# Fitting a nanobody to the helices of a DeoR-type regulator

An arginine, with its long aliphatic stem and charged tip, sits beside a phenylalanine at the heart of this site. The target is a putative DeoR-type transcriptional regulator from Pseudomonadota, possibly just one domain, and the binder is a nanobody. All structures and outcomes here come from prediction, and real binding may differ.

Target: MLASQRKQQILQILTEEKQVMSGELSQRFNVSEDSIRRDLRELAAEGKLQRVHGGALPVSAAIAPIETRKACRSPPSRRSPAPPPP

Starting nanobody: DVQLVESGGGLVQPGGSLRLSCAASESISSFAMLAWYRQGPGEQRELVAVIFIGGYTNYADSVKGRFTISRDNAKNMVYLLMSNLRPEDTAVYYCNRTRSEPWGQGTQVTVSS

Predicted complex (target, then binder):
């Protein structure tokens, strides 16, 4: 299994299990834990998961990478008052 | 909750074959992975075989070349074809999809001369 394919499988497993642990992934994929940790680092750098001790968690819909979050862009206000500008 | 029920175990002579079955209570076509585990007497549960949604498989070194995992999405079944069985394959065999699922009762395989 290619590393790119393994990373995609990790994301699908994470969706189902809501967390992944490096030791379990190492056994399931039959690769070293260091290889799994590298995969998790790469996926986290792509914004596709959040690393935690010994594994990873899903990225919540309320958390976006900094480059996709536009500071000071006002969303359209409807009924709720917009927060005052700083 | 997905229920996974193992069957097909039994007593077999060394060198024999068995096919284990795992019946799921709902569709398995979207499951990221399905796996067989086993637990021998006085041993910890160990991973035996994995099949991923893309069709890739992995096996424990102790069973590689002798066991084959497969899935039938239309029947919601997972299989473990065991060939050239050895006494060290004696264990209770469990099917599981993820750690979030409870373990079933398993199916006993006994390989005895």
């Amino acid at each position: 299994m290619l590393a790119s394919q393994r990373k995609q499988q990790i994301l699908q497993i994470l969706t189902e299990e809501k967390q992944v642990m490096s030791g379990e992934l190492s056994q399931r994929f039959n690769v070293s834990e260091d290889s799994i940790r590298r995969d998790l680092r790469e996926l986290a750098a792509e914004g596709k998961l959040q690393r935690v001790h010994g594994g990873a968690l899903p990225v919540s819909a309320a958390i976006a990478p900094i480059e996709t979050r536009k500071a000071c862009r006002s969303p359209p206000s409807r009924r709720s008052p917009a927060p005052p500008p700083p | 909750d997905v229920q996974l029920v193992e069957s097909g175990g039994g007593l077999v002579q060394p060198g024999g074959s068995l096919r284990l079955s795992c019946a799921a209570s709902e569709s398995i076509s979207s499951f990221a992975m399905l796996a067989w585990y086993r637990q021998g007497p006085g041993e910890q549960r160990e991973l035996v075989a994995v099949i991923f949604i893309g069709g890739y498989t992995n096996y424990a070194d102790s069973v590689k070349g002798r066991f084959t995992i497969s899935r039938d999405n239309a029947k919601n079944m997972v299989y473990l074809l065991m060939s050239n069985l050895r006494p060290e394959d004696t264990a209770v065999y469990y099917c599981n999809r993820t750690r979030s699922e409870p373990w079933g009762q398993g199916t006993q395989v006994t390989v005895s001369s």

Numbering runs sequentially along each chain, not by an antibody scheme. Replacements are always in the binder, and the parent sequence is the best design so far.

## 1. Ala32Pro and Ser100Gly

Ala32 in CDR1 rests against target Gln12 and Ile13 and hydrogen-bonds to Glu16 through its backbone. Ser100 in CDR3 grazes Glu16.

In this variant, predicted recognition of the target is far poorer, with no reliable pose. Proline lacks a backbone NH and could disrupt that bond, though glycine may also loosen CDR3.

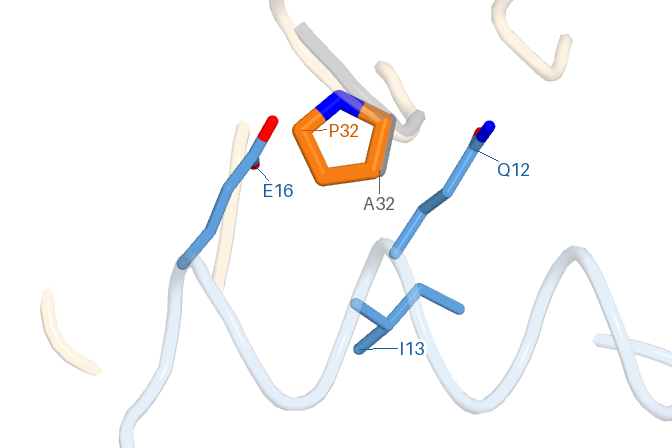
Ala32Pro overlaid on the parent pose near target Gln12, Ile13 and Glu16, with old side chains gray, new ones orange and target residues blue. Only one of the repeated predictions is pictured each time, with dashes for its possible hydrogen bonds; the text goes by what most predictions agree on, which may be fewer bonds.

## 2. Gly54Gln and Tyr59Trp

These CDR2 positions are peripheral: Gly54 brushes target Gln9, and Tyr59 brushes Asn30.

When both replacements are introduced, modelled binding improves, making this the parent sequence. Gln54 lightly touches target Gln5, Gln8 and Gln9, while Trp59 still only skims Asn30. Such faint contacts do not clearly explain the gain.

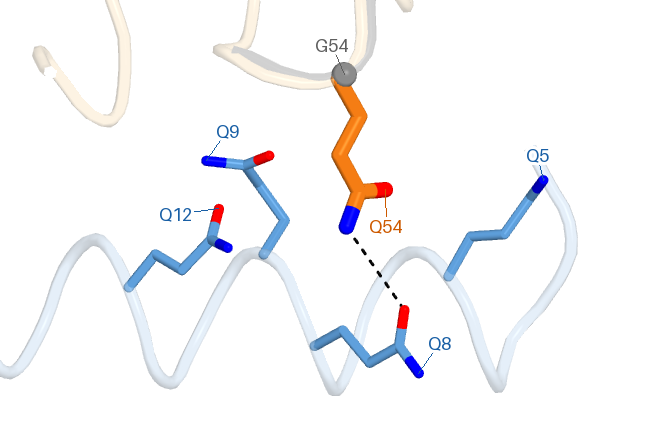
Gly54Gln near target Gln5, Gln8, Gln9 and Gln12, with the old binder overlaid on the new pose.

## 3. Ser30Tyr and Tyr56Asn

Ser30 in CDR1 just reaches target Glu16, and Tyr56 in CDR2 lies against Met1.

Bearing these replacements, the binder is predicted to bind far less strongly and has no dependable placement. One position gains a ring and the other loses one, and their effects cannot be separated here.

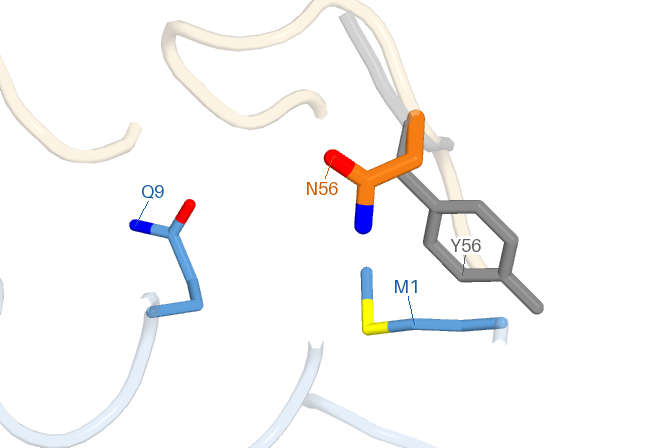
Tyr56Asn overlaid on the parent pose beside target Met1 and Gln9.

## 4. Ala32Thr and Arg97His

Ala32 nestles against target Gln12, Ile13 and Glu16, with backbone hydrogen bonds to Gln9 and Glu16. Arg97 in CDR3 forms a salt bridge with Glu16.

Introducing the pair sharply lowers predicted affinity, leaving the pose uncertain. Branched threonine may crowd the helix, and histidine, shorter and mostly neutral, is a poor substitute in a salt bridge.

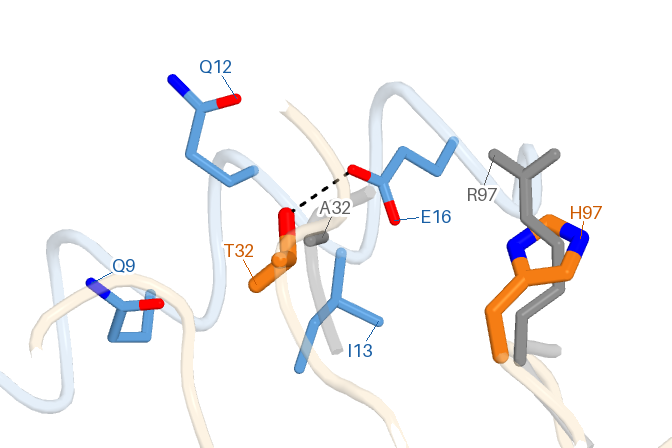
Ala32Thr and Arg97His with target Gln9, Gln12, Ile13 and Glu16.

## 5. Ser30Pro, Ala32Arg and Phe52Trp

Ser30 skims target Glu16, and Ala32 sits close against the same helix. Phe52 in CDR2 contacts Met1, Gln9, Ile13, Arg28 and Phe29.

In the modelled complex, this variant binds far less favorably than the parent sequence. No convincing pose emerges, perhaps because two larger side chains overfill the center or because proline distorts CDR1.

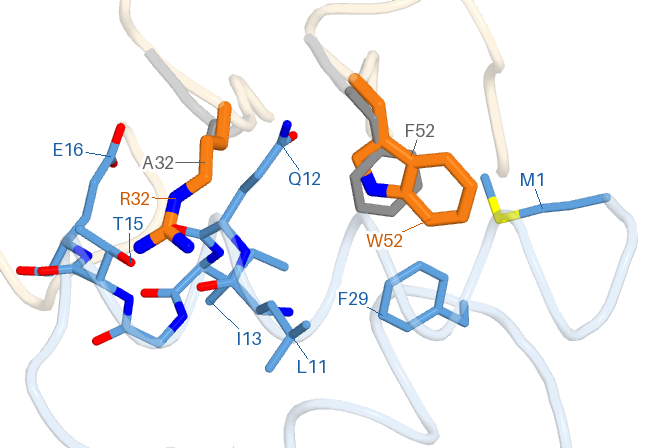
Phe52Trp and Ala32Arg overlaid on the parent pose near target Met1, Ile13, Glu16 and Phe29.

## 6. Val50Ile and Arg99Gln

Val50 in CDR2 lightly touches target Arg28. Arg99 in CDR3 pairs with Glu24, leans on Gln19 and makes a backbone hydrogen bond to Glu17.

Predicted recognition is much poorer in this variant, which finds no trustworthy pose. Losing the charge opposite Glu24 is a plausible cause, although isoleucine's extra bulk could contribute.

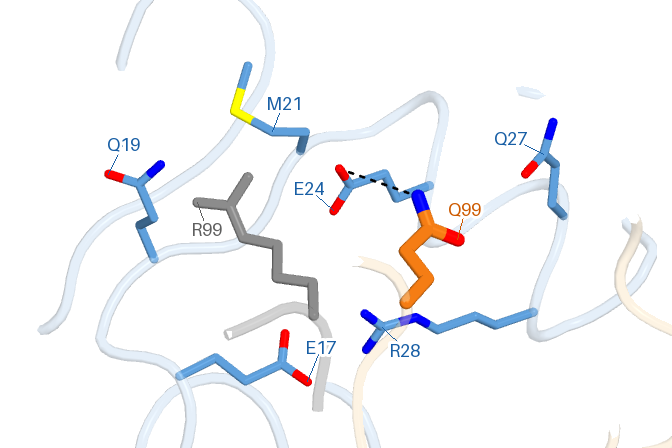
Arg99Gln with target Glu17, Gln19, Glu24 and Arg28.

## 7. Met33Tyr, Ile53His and Asn58His

Met33 in CDR1 lies against target Ile13 and Arg28. In CDR2, Ile53 grazes Gln9 and Gln12, and Asn58 hydrogen-bonds to the Phe29 backbone.

With all three introduced, computed binding weakens greatly and the placement is unresolved. Rigid rings may fit poorly where flexible methionine and compact asparagine sat.

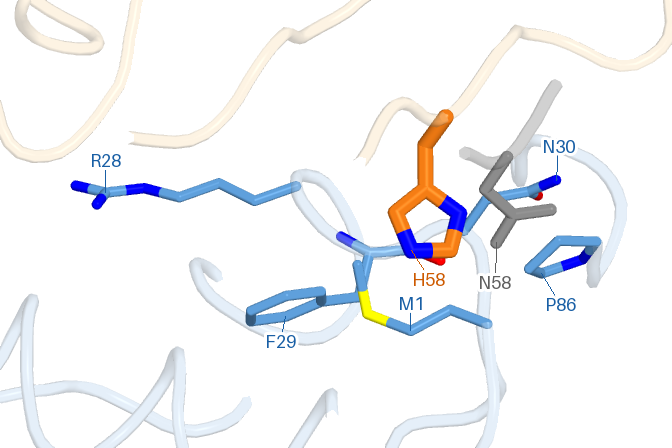
Asn58His near target Arg28, Phe29 and Asn30.

## 8. Ser30Lys, Tyr56Asn and Arg97Met

Ser30 borders target Glu16, Tyr56 touches Met1, and Arg97 supplies the salt bridge to Glu16.

Carrying these changes, the binder is expected to bind much more weakly, with no credible pose. Methionine cannot pair with a carboxylate, which makes Arg97Met a reasonable but unproven suspect.

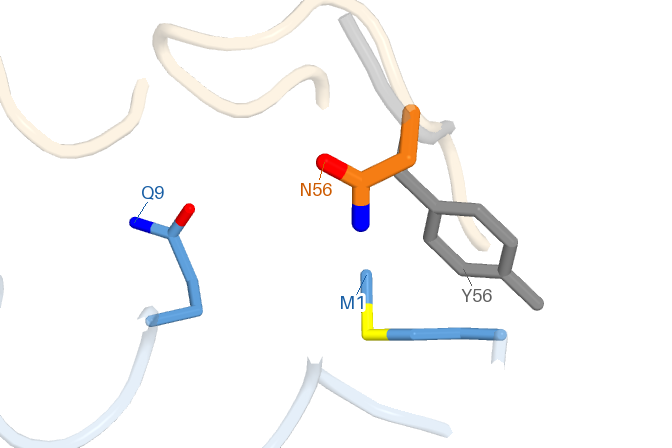
Tyr56Asn superimposed on the parent pose near target Met1 and Gln9.

## 9. Phe31Leu, Tyr56His and Arg99Thr

Phe31 in CDR1 brushes target Glu16, Tyr56 meets Met1, and Arg99 engages Glu17, Gln19 and Glu24.

Introducing this set cuts predicted affinity steeply, and no firm pose remains. Threonine has neither arginine's reach nor its charge, so the lost Glu24 pairing may again matter.

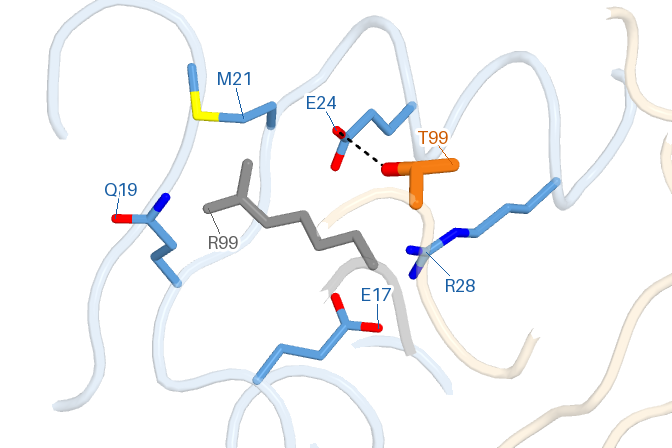
Arg99Thr with target Glu17, Gln19 and Glu24.

## 10. Gln54Leu and Asn58Thr

Gln54 skims target Gln5, Gln8 and Gln9, while Asn58 bonds to the Phe29 backbone.

In the modelled complex, this variant binds far more favorably and becomes the parent sequence. Leu54 packs against target Gln9 and hydrogen-bonds to it through the backbone. Thr58 bonds to the Arg28 backbone and rests on Phe29. Binder Ile53 also settles against Gln12, and Trp59 gains a backbone hydrogen bond with Asn30.

CDR2 seems better seated at both ends. Leucine can cover the nonpolar stem of a glutamine, and threonine offers both a hydroxyl and a methyl, but neither can be credited alone.

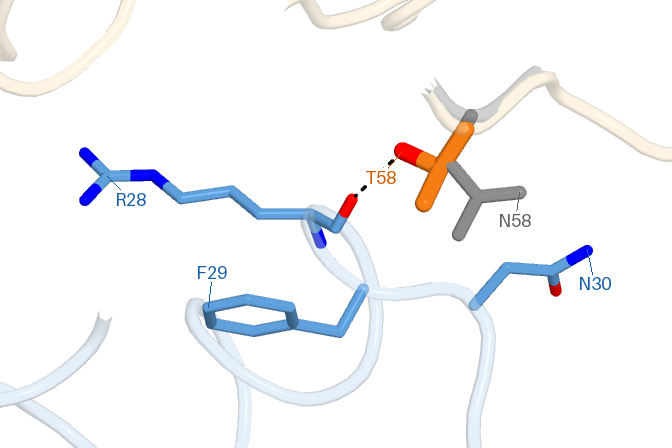
Asn58Thr with target Arg28, Phe29 and Asn30.

## 11. Phe52Val and Arg99Tyr

Phe52 spans the patch around target Ile13 and Phe29, and Arg99 now concentrates on Glu24, with packing and a salt bridge.

This variant's predicted recognition is far poorer than the parent's, and its pose is unreliable. Valine probably leaves a gap, while tyrosine gives up the ion pair.

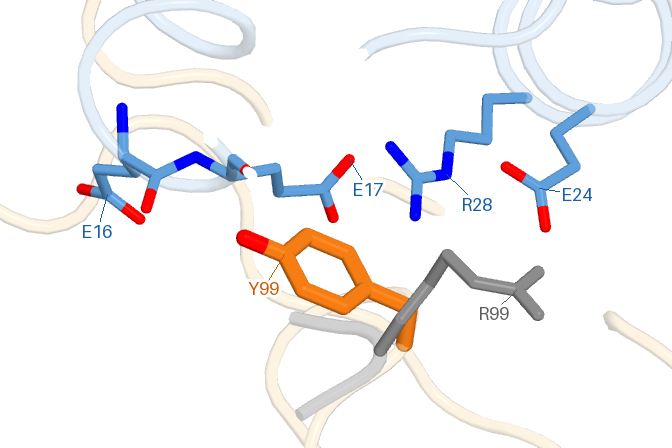
Arg99Tyr overlaid on the parent pose near target Glu16, Glu17, Glu24 and Arg28.

## 12. Ile53Arg, Tyr56Asn and Thr98Ser

Ile53 lies on target Gln12 and makes a backbone hydrogen bond to Gln9. Tyr56 touches Met1 and Gln5, hydrogen-bonding to the latter. Thr98 in CDR3 rests on Glu17.

When these are introduced, predicted binding improves, giving a new parent sequence. Arg53 keeps the Gln12 contact, Asn56 keeps Met1 and Ser98 keeps Glu17. Both hydrogen bonds go, while Leu54 picks up packing on target Gln5.

The contacts do not readily account for the gain. Still, Asn56 is tolerated here, so its companions or the older background may explain designs 3 and 8.

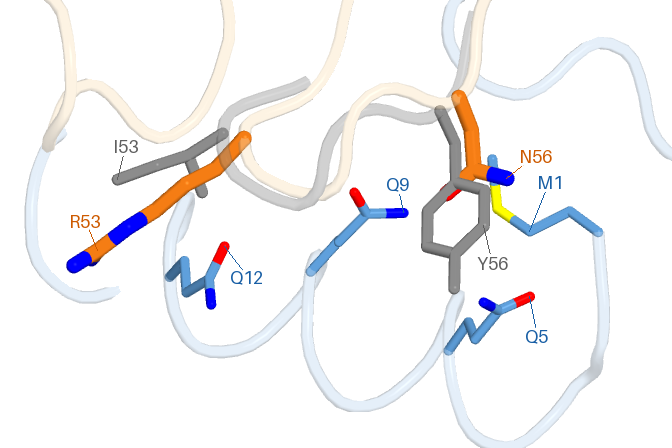
Tyr56Asn and Ile53Arg with target Met1, Gln5, Gln9 and Gln12.

## 13. Ser30Lys and Arg53Ser

Ser30 grazes target Glu16, and Arg53 lies along Gln12.

With these replacements, the binder is predicted to bind less strongly. Lys30 still only brushes Glu16. Ser53 hydrogen-bonds to Gln12 and Arg99 regains its backbone bond to Glu17, but Phe52 loses Met1 and Ile13, and Leu54 loses its bond to Gln9. The added polar contacts apparently do not make up for looser CDR2 packing.

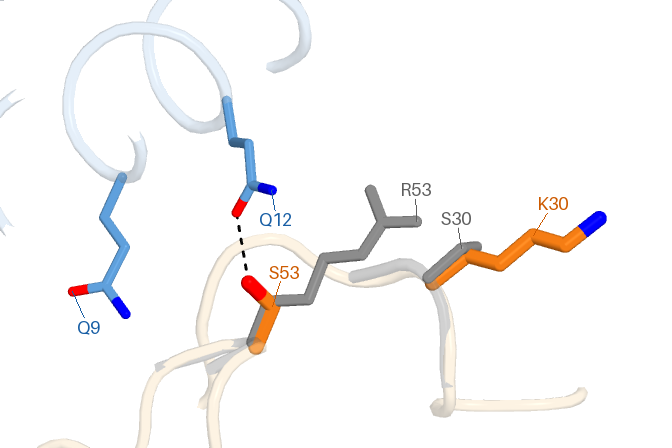
Arg53Ser and Ser30Lys, with target Gln9 and Gln12.

## 14. Phe31Arg, Ala32Asn and Phe52Tyr

Phe31 skims target Glu16, Ala32 fits against Gln12, Ile13 and Glu16, and Phe52 sits by Ile13 and Phe29.

Introducing the three greatly reduces computed affinity, with no settled pose. Added polar bulk at 32 or 52 may be hard to bury.

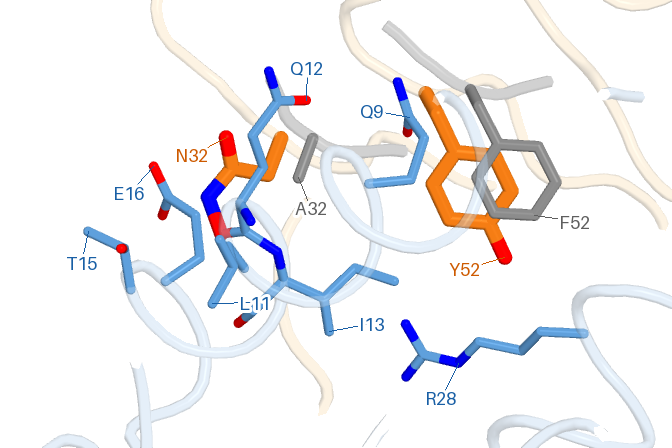
Phe52Tyr and Ala32Asn near target Gln9, Gln12, Ile13, Glu16 and Arg28.

## 15. Phe52Leu, Gly55Ala and Asn56Ser

Within CDR2, Phe52 covers the central patch, Gly55 brushes target Gln9, and Asn56 touches Met1.

In the modelled complex, this variant binds much less favorably and lacks a well-defined position. Leucine may underfill the ring's space, or alanine may strain a turn that suits glycine.

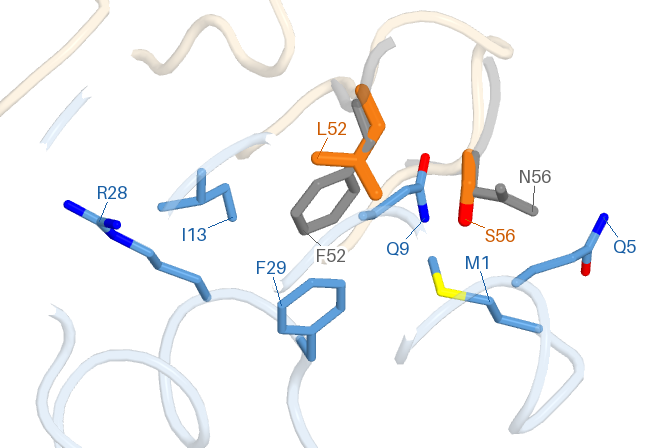
Phe52Leu and Asn56Ser overlaid on the parent pose near target Met1, Gln9, Ile13 and Phe29.

## 16. Thr58Met and Ser98Tyr

Thr58 bonds to the target's Arg28 backbone and rests on Phe29, while Ser98 contacts Glu17.

Recognition is predicted to be far poorer here, with the pose in doubt. Methionine lacks threonine's hydroxyl, and both replacements add bulk that may not fit.

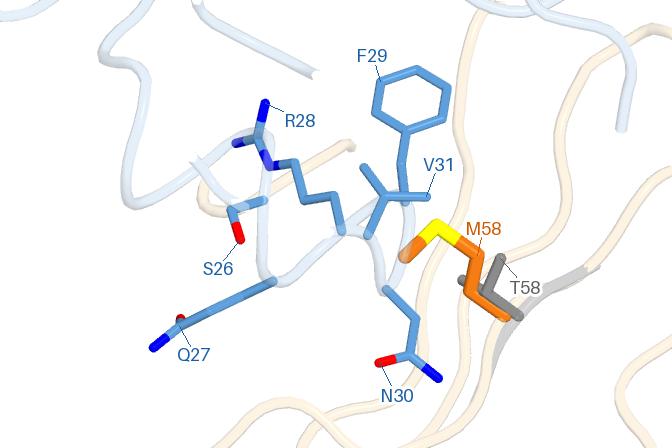
Thr58Met overlaid on the parent pose near target Arg28, Phe29 and Asn30.

## 17. Phe52Tyr and Arg53Leu

Phe52 contacts target Met1, Gln9, Ile13, Arg28 and Phe29, and Arg53 lies on Gln12.

When this pair is introduced, modelled binding weakens drastically and no reliable pose survives. Since position 53 previously accommodated isoleucine, the tyrosine hydroxyl is the likelier cause, though it is never tested alone.

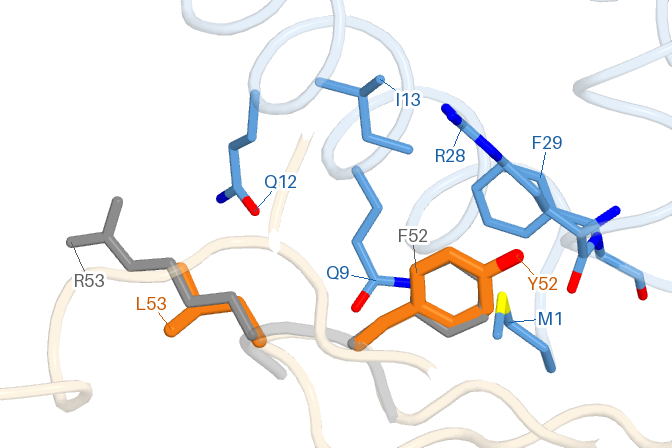
Phe52Tyr and Arg53Leu overlaid on the parent pose near target Gln12, Ile13, Arg28 and Phe29.

## What this target wants from a binder

The best overall is design 12, with a confidently modelled interface and far better predicted binding than the start. It carries Ile53Arg, Gly54Leu, Tyr56Asn, Asn58Thr, Tyr59Trp and Thr98Ser.

Final nanobody: DVQLVESGGGLVQPGGSLRLSCAASESISSFAMLAWYRQGPGEQRELVAVIFRLGNTTWADSVKGRFTISRDNAKNMVYLLMSNLRPEDTAVYYCNRSRSEPWGQGTQVTVSS

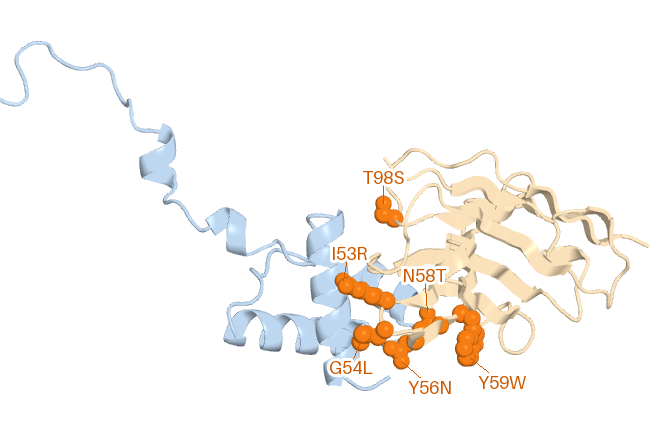
The final complex, with the target pale blue, the binder pale orange and side chains that differ from the start as orange spheres.

The predictions favor a snug nonpolar center: binder Phe52 against target Ile13 and Phe29, small Ala32 against the Gln12 helix, and Met33, Val50 and framework Leu47 around target Arg28. They also favor arginines at 97 and 99, paired with target Glu16 and Glu24.

The gains all involve the surrounding CDR2 positions. The favored combination has nonpolar Leu54 along target Gln5, Gln8 and Gln9, a long side chain at 53 over Gln12, and compact Thr58 bonding to the Arg28 backbone. Position 56 needs no ring in this setting.

The predictions argue against enlarging Ala32, replacing Phe52, neutralizing either CDR3 arginine or putting a bulky residue at 58. Every design combines replacements, so these preferences remain inferences.